User: A tyrosine on a strand, beside a glycine-proline loop, marks a site that also takes in charged and hydrophobic helix residues. The target is a DUF7718 domain-containing protein from Thermus: MKGFDREEYLEEYGPVRLRTTFYRRGTRMGDWGVQLEWEDPEEGWVWVARYDSAGGKPHRDRNRIAQHEALPLPPDPAEALKAAQEDLRAHLEEYIEAYRAAKAQGRQGW

My starting antibody Fv is: VH: EVQLVQSGAEVKKPGESLKISCKGSGYTFIYHPIGWVRQMPGKGLEWMGMIRPGNGKTYYSEKFKVQVTISADKSISTAYLQWSSLKASDTAMYYCARGALANPGLFAYWGQGTLVTVSS VL: DIVMTQTPLSLSVTPGQPASISCRSSQSVADYLFISQLHWYLQKPGQSPQLLIYEASNRASGVPDRFSGSGSGTDFTLKISRVEAEDVGVYYCMQTLKLPFTFGQGTKVEIK

Predicted starting complex, target first:
């Protein structure tokens, strides 16, 4: 993003953390990503689910489960980022349990 | 239903130790911070500090940092506030409150309070 | 520390009339998304505090719409459009942008 600065913020809640990354110039936000991470007893910190703005077509990836899930989000980048954060926070147990189940079934991560 | 239930009122003498408790239920304890708030008689609210039970990290207001210890036992979903040596100035109501996951000072749920009285 | 200053410290209101409480912070409480980390609590007599408004302007669950919050940066206002008897108590603002989190001094609201 020309003229935009990259910012990264980490929210830690014990064995879970939320990583937010975005580009910004003043109040204008460009591309962004939000990643839910979990401290796996065997692997250490792993990503479990993430949202990526991907050039204006936001999608969700769920590690070991699904890639490029199209989801309706607000068209404004800042509102879309906020909605993505809210989803990951509100359902973090479900995301982690799904990851753990997929791992136990032998599904490969990426 | 989220609930925070605190231990009962205490009457103590200066120099005694004390550990009061805050038991959480109706939610996953390790994902939400527990904050402690003091209210001296007739006074306002003061944020003392907090714990994130999932990793045991504690954070204190400088005013309270050497005066109290905040801890938690995640196996029984309980946070604690403790003094090694009480002073008369520790007489107050003490609340625990559950912070939101991404906003640890956003207290939507509060315990009923524990009144601590310290007098000779 | 971010100092939170409330005015007035005491307010006596005729039932049915509006009330307004100011909260000012010693520095901006806006986060990296420009969301004000400023919340309002009510402590009714003999009760634990309860959340009224979060992030400056959002009402908490179950809070009547006669309560509204506004402001940004360093200057915030809580308004009660028509004060009722159940609204008596002490109102506190609180910032959660930076540790240590800090409350305002409180505003006691009474009925005339």
């Amino acid at each position: 993003m020309k003229g935009f600065d990259r910012e990264e913020y980490l929210e830690e809640y014990g064995p879970v953390r939320l990583r937010t990354t975005f580009y910004r110039r003043g109040t204008r936000m460009g591309d962004w990503g939000v990643q839910l991470e979990w401290e796996d007893p065997e692997e250490g910190w792993v990503w479990v689910a993430r949202y990526d703005s991907a050039g204006g077509k936001p999608h969700r990836d769920r590690n070991r489960i699904a890639q490029h899930e199209a989801l309706p989000l607000p068209p404004d980048p800042a509102e879309a980022l906020k909605a993505a954060q809210e989803d990951l926070r509100a359902h973090l147990e479900e995301y982690i349990e799904a990851y753990r189940a997929a791992k136990a079934q032998g599904r490969q991560g990426w | 239903e989220v609930q925070l239930v605190q231990s009962g009122a205490e009457v103590k003498k200066p120099g005694e130790s004390l550990k009061i408790s805050c038991k959480g239920s109706g939610y996953t304890f390790i994902y939400h911070p527990i904050g402690w708030v003091r209210q001296m008689p007739g006074k306002g609210l003061e944020w003392m500090g907090m714990i994130r039970p999932g990793n045991g990290k504690t954070y204190y207001s400088e005013k309270f940092k050497v005066q109290v210890t905040i801890s938690a036992d995640k196996s029984i979903s309980t946070a604690y506030l403790q003094w090694s040596s009480l002073k008369a100035s520790d007489t107050a109501m003490y609340y625990c409150a559950r912070g939101a996951l991404a906003n640890p000072g956003l207290f939507a749920y509060w315990g009923q309070g524990t009144l601590v009285t310290v007098s000779s | 520390d971010i100092v939170m200053t409330q005015t007035p410290l005491s307010l006596s209101v005729t039932p049915g009339q509006p009330a307004s409480i100011s909260c000012r912070s010693s520095q901006s409480v806006a986060d990296y998304l420009f969301i004000s980390q400023l919340h309002w609590y009510l402590q009714k007599p003999g009760q634990s505090p309860q959340l009224l408004i979060y992030e400056a302007s959002n009402r908490a669950s179950g809070v009547p719409d006669r309560f509204s919050g506004s402001g940004s940066g360093t200057d915030f206002t809580l308004k009660i459009s028509r004060v009722e008897a159940e609204d008596v108590g002490v109102y506190y603002c609180m910032q959660t942008l930076k540790l240590p989190f800090t409350f305002g001094q409180g505003t006691k609201v009474e009925i005339k």

Reply: The structures and outcomes here all come from computation, and none is a laboratory measurement. H: and L: mark the antibody's heavy and light chains, numbered sequentially, while unprefixed residues are the target's. Each mutant is compared with the parent sequence, meaning the best design so far.

User: Is H:Y31F+H:L101D+H:A102Y better, worse or a tie?

Reply: Far worse, as predicted. In the parent sequence, H:Y31 in CDR-H1 lies against V16, L92 and E93. In CDR-H3, H:L101 meets Y13, R89 and L92, and H:A102 meets R89. The mutant cannot be placed reliably on the target, and no single mutation can be blamed.

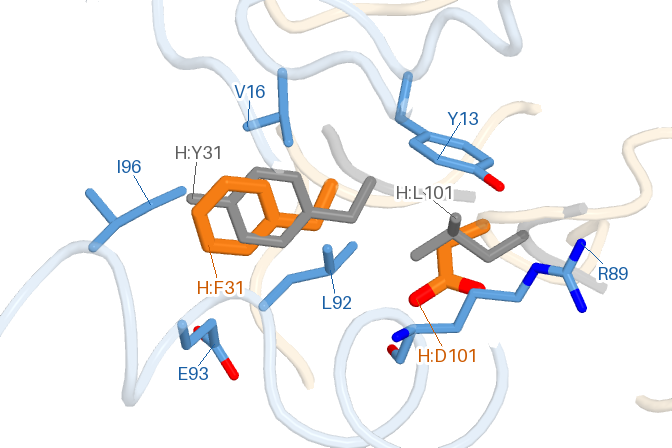
H:Y31F and H:L101D are shown near Y13, V16, R89, L92 and E93, with old side chains gray, new ones orange and target residues blue. In every panel, a dashed line is a polar contact in that particular model; some don't hold up in repeat predictions, and the text doesn't count them.

User: What is the expected outcome of H:R52L?

Reply: Binding is likely to be greatly impaired. This CDR-H2 arginine only grazes E12 and Y13, yet with leucine no dependable binding mode emerges. Such light contacts do not explain so large a drop.

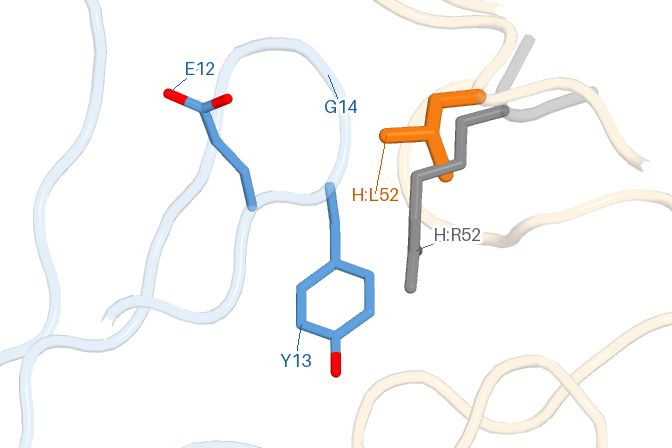
H:R52L is shown with E12, Y13 and G14.

User: Would ordering L:I35T give me a better binder?

Reply: Yes, a better one by prediction. The CDR-L1 isoleucine rests against K82, whereas threonine hydrogen-bonds to it, so a small polar group may suit this lysine better. L:L33 gains packing with L81 and a backbone hydrogen bond to K82, and H:I30 reaches P15, although L:F34 leaves R24. The mutation joins the parent sequence.

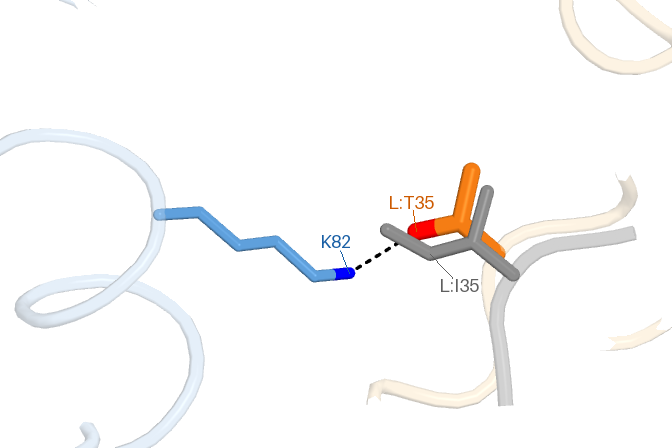
L:I35T is shown beside K82.

User: Briefly, what does H:H32R do to binding?

Reply: It improves predicted binding and is carried forward. The CDR-H1 histidine has no consistent target contact, and arginine just brushes L92. Across the interface, L:Y32 gains a hydrogen bond to E11 and L:L33 meets F22, while H:I30 loses P15. A long, positive side chain may suit the neighborhood of E93, but its direct contact here explains little.

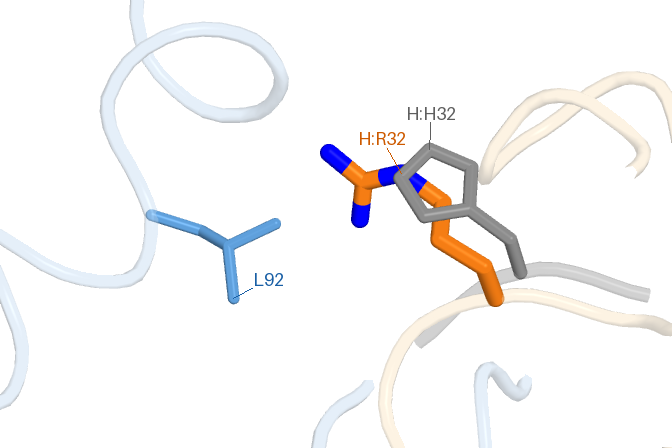
H:H32R is shown beside L92.

User: True or false: on this updated parent sequence, H:R52L binds less tightly.

Reply: True, it is predicted to bind less tightly. Arginine and leucine both lie against Y13, so the difference may arise elsewhere. The H:T28 hydrogen bond to E93 disappears, as does the packing of H:L101 with R89 and H:A102 with Y13. New contacts, including a salt bridge from H:R32 to E93, apparently do not compensate.

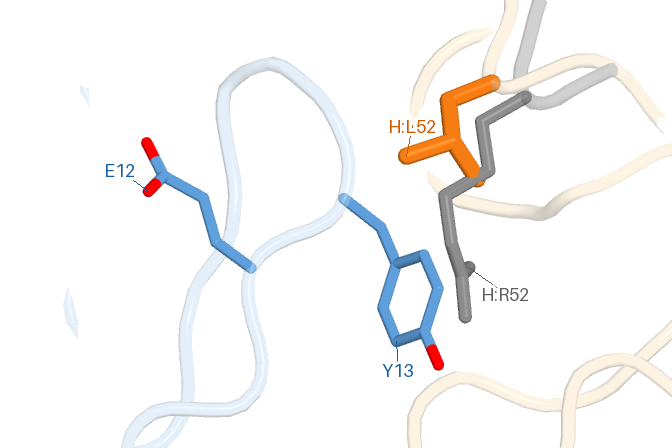
H:R52L is shown with E12 and Y13.

User: Would L:L33F be a gain or a loss?

Reply: A large predicted loss. This CDR-L1 leucine nestles against F22, L81 and K82, with its backbone hydrogen-bonded to K82. Phenylalanine leaves the antibody's placement uncertain. It is also hydrophobic, so the trouble may be its larger, rigid ring.

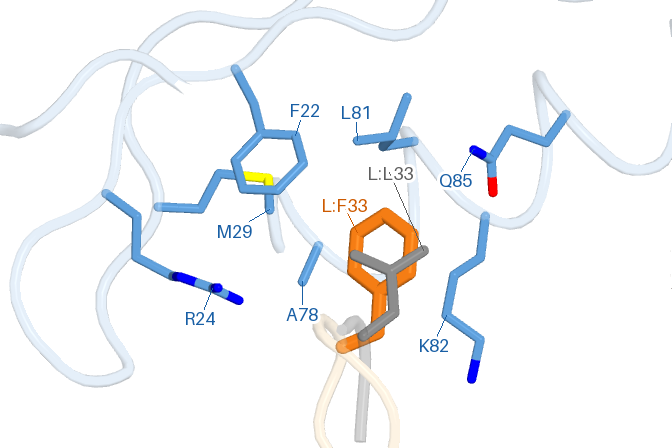
L:L33F is shown among F22, M29, A78, L81 and K82.

User: How would you tag L:Y32R: better, worse or tie?

Reply: Much worse in the prediction. L:Y32, also in CDR-L1, sits against Y9 and F22, hydrogen-bonds to E11 and Q85, and bonds through its backbone to R24. The arginine mutant yields no trustworthy complex. Arginine can donate hydrogen bonds, but probably cannot reproduce the ring's fit against two aromatic neighbors.

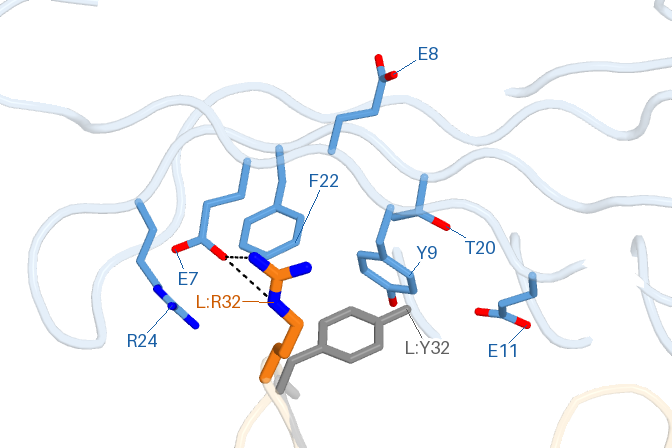
L:Y32R is shown with Y9, E11, F22 and R24.

User: What should I expect from H:N55D?

Reply: Binding is likely impaired relative to the parent sequence. The CDR-H2 asparagine rests on G14, which aspartate hardly reaches. H:T28 also loses its hydrogen bond to E93, and CDR-H3 loses packing, though H:R32 gains contacts. The two side chains are similar in shape, so negative charge may be unwelcome beside this loop.

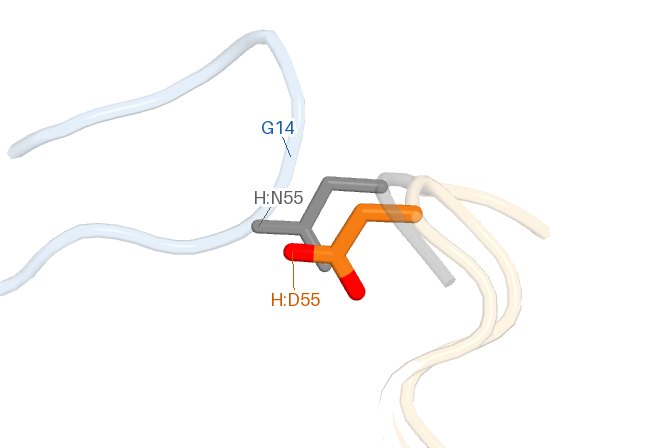
H:N55D is shown beside G14.

User: Would I get a better binder by ordering H:R52K?

Reply: No, it is predicted to be a worse one. Lysine keeps the charge and the contact with Y13, but H:A102 loses Y13 and L:Y32 loses its bond to E11, while H:T28 and H:P33 gain contacts. Positive charge alone seems insufficient here, though these mixed shifts give no clear cause.

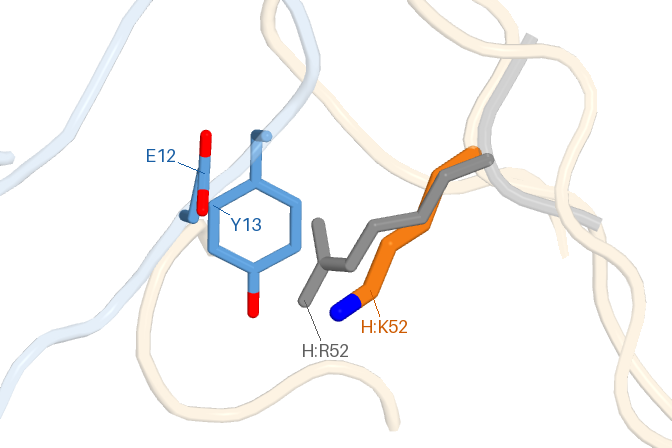
H:R52K is shown with E12 and Y13.

User: In short, how does L:Y32I affect binding?

Reply: It severely impairs predicted binding, and no reliable arrangement is found. Isoleucine remains hydrophobic but lacks both the flat ring that meets Y9 and F22 and a hydroxyl for E11 and Q85. A greasy side chain is apparently not enough.

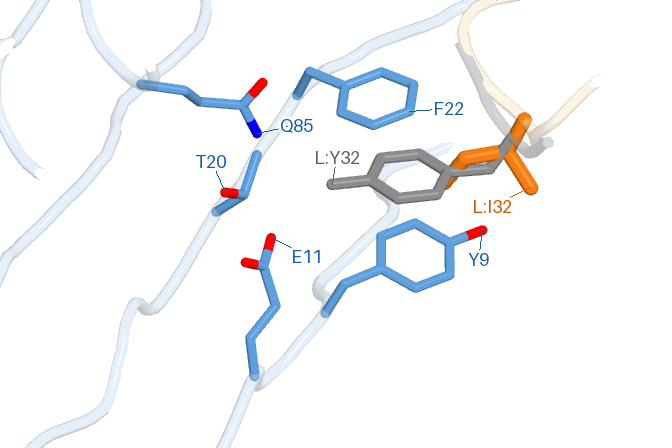
L:Y32I is shown with Y9, E11, F22 and Q85.

User: True or false: L:Y32D binds less tightly than the parent sequence.

Reply: True, far less tightly by prediction, with the docking unresolved. Aspartate is polar, but it is probably too short to replace the tyrosine's packing, and it would bring negative charge toward E11.

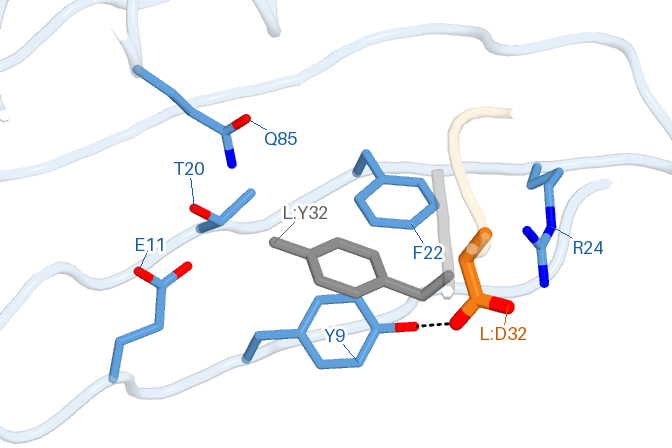
L:Y32D is shown with Y9, E11, F22, R24 and Q85.

User: Is L:Y32G a gain or a loss?

Reply: A heavy computed loss, again without a dependable structure. Glycine could in principle keep the backbone bond to R24, but offers no side chain to Y9, F22, E11 or Q85. Together, the substitutions here suggest that tyrosine's combination of ring and hydroxyl matters, although none tests the hydroxyl alone.

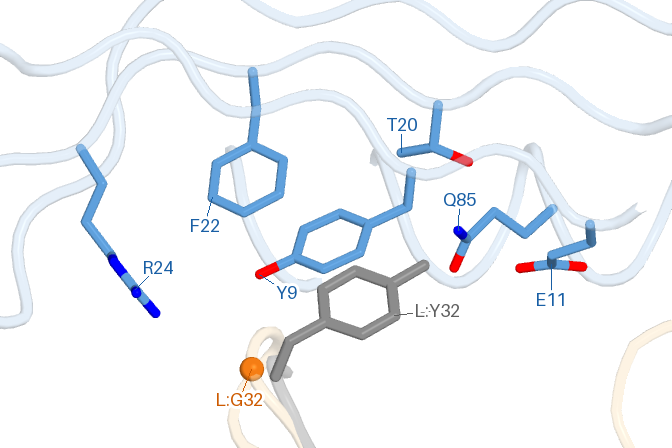
L:Y32G is shown with Y9, E11, F22, R24 and Q85.

User: Better, worse or tie for H:L101K?

Reply: Predicted to be far worse. Lysine retains leucine's contacts with Y13, R89 and L92, and even adds a hydrogen bond to the R89 backbone. However, H:A102 loses Y13, L:Y32 loses E11 and L:L33 loses F22. A positive charge beside R89 may cost more than the new bond returns.

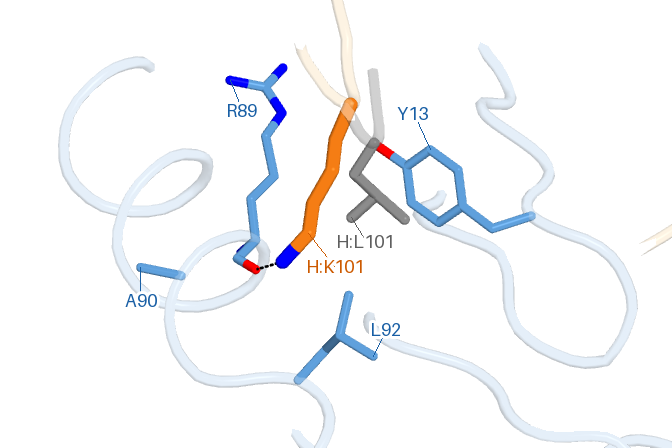
H:L101K is shown with Y13, R89, A90 and L92.

User: What is the expected outcome of H:R52L+H:L101D+H:F107Y?

Reply: Binding is likely to be greatly improved, and this mutant becomes the parent sequence. H:L52 lies against Y13, as the arginine does. H:D101 gives up leucine's contacts with Y13, R89 and L92 and settles against A90, forming a backbone-to-backbone hydrogen bond. Position H:107 in CDR-H3 makes no consistent target contact with either ring. Elsewhere, H:Y31 gains a hydrogen bond to W38, H:I30 regains P15, H:T28 trades its bond to E93 for packing, and H:A102 stops packing against Y13 and R89.

H:R52L alone fares worse on the same parent sequence, and H:L101D also appears in an earlier, much poorer combination. The gain may therefore depend on the mutations jointly reseating CDR-H3, and none can be credited individually.

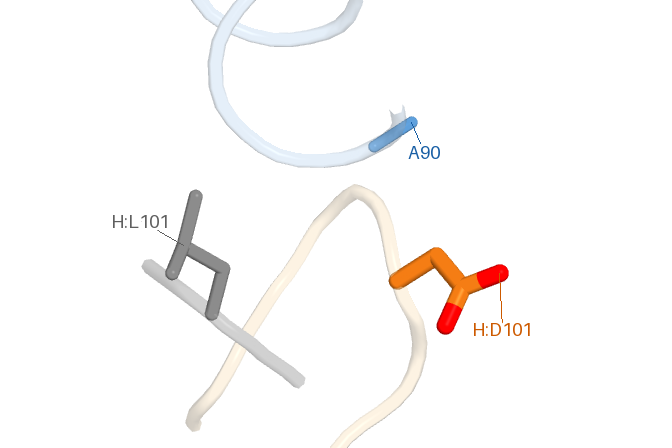
H:L101D is shown beside A90, with the old binder laid onto the new pose.

User: Would ordering H:Y27F give me a better binder than I have now?

Reply: No, it is predicted to be about equivalent, so the parent sequence stays. Either ring at this CDR-H1 position only skims E93, suggesting that the hydroxyl contributes little. L:T35 regains its hydrogen bond to K82 without a clear benefit.

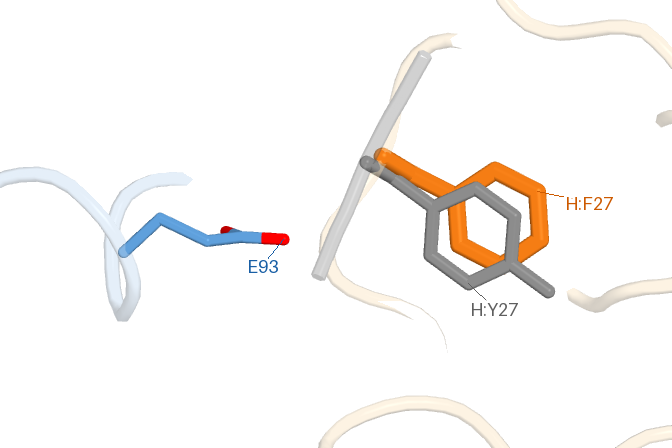
H:Y27F is shown beside E93.

User: Which design is best overall?

Reply: The one carrying L:I35T+H:H32R+H:R52L+H:L101D+H:F107Y, which is predicted to bind far better than the start and has a confidently modelled interface: VH: EVQLVQSGAEVKKPGESLKISCKGSGYTFIYRPIGWVRQMPGKGLEWMGMILPGNGKTYYSEKFKVQVTISADKSISTAYLQWSSLKASDTAMYYCARGADANPGLYAYWGQGTLVTVSS VL: DIVMTQTPLSLSVTPGQPASISCRSSQSVADYLFTSQLHWYLQKPGQSPQLLIYEASNRASGVPDRFSGSGSGTDFTLKISRVEAEDVGVYYCMQTLKLPFTFGQGTKVEIK

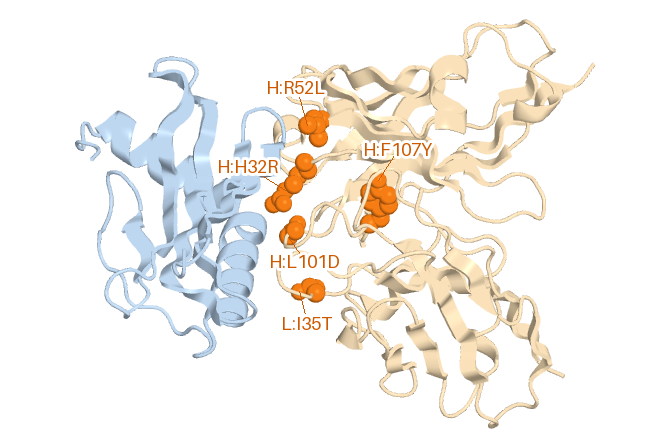
The whole final complex is shown with the target pale blue, the binder pale orange and side chains that differ from the start as orange spheres.

User: What does this target want from a binder?

Reply: On the light chain, the predictions favor tyrosine at L:32 against Y9, F22 and Q85, leucine at L:33 against L81 and K82, and a small polar threonine at L:35. In the final model that threonine rests against K82, which also forms a salt bridge with L:E55.

On the heavy chain, the favored design places H:Y31 among P15, V16, W38, L92 and I96, with arginine at H:32 forming a salt bridge to E93. H:P33, H:L52 and H:P104 cover Y13, and neutral H:N55 meets G14.

The predictions argue against replacing L:Y32, putting phenylalanine at L:33 or aspartate at H:55, or using lysine at H:52 or H:101. Among these mutants, they favor H:L52 and H:D101 only together and alongside H:Y107, so those residues are best kept as a set.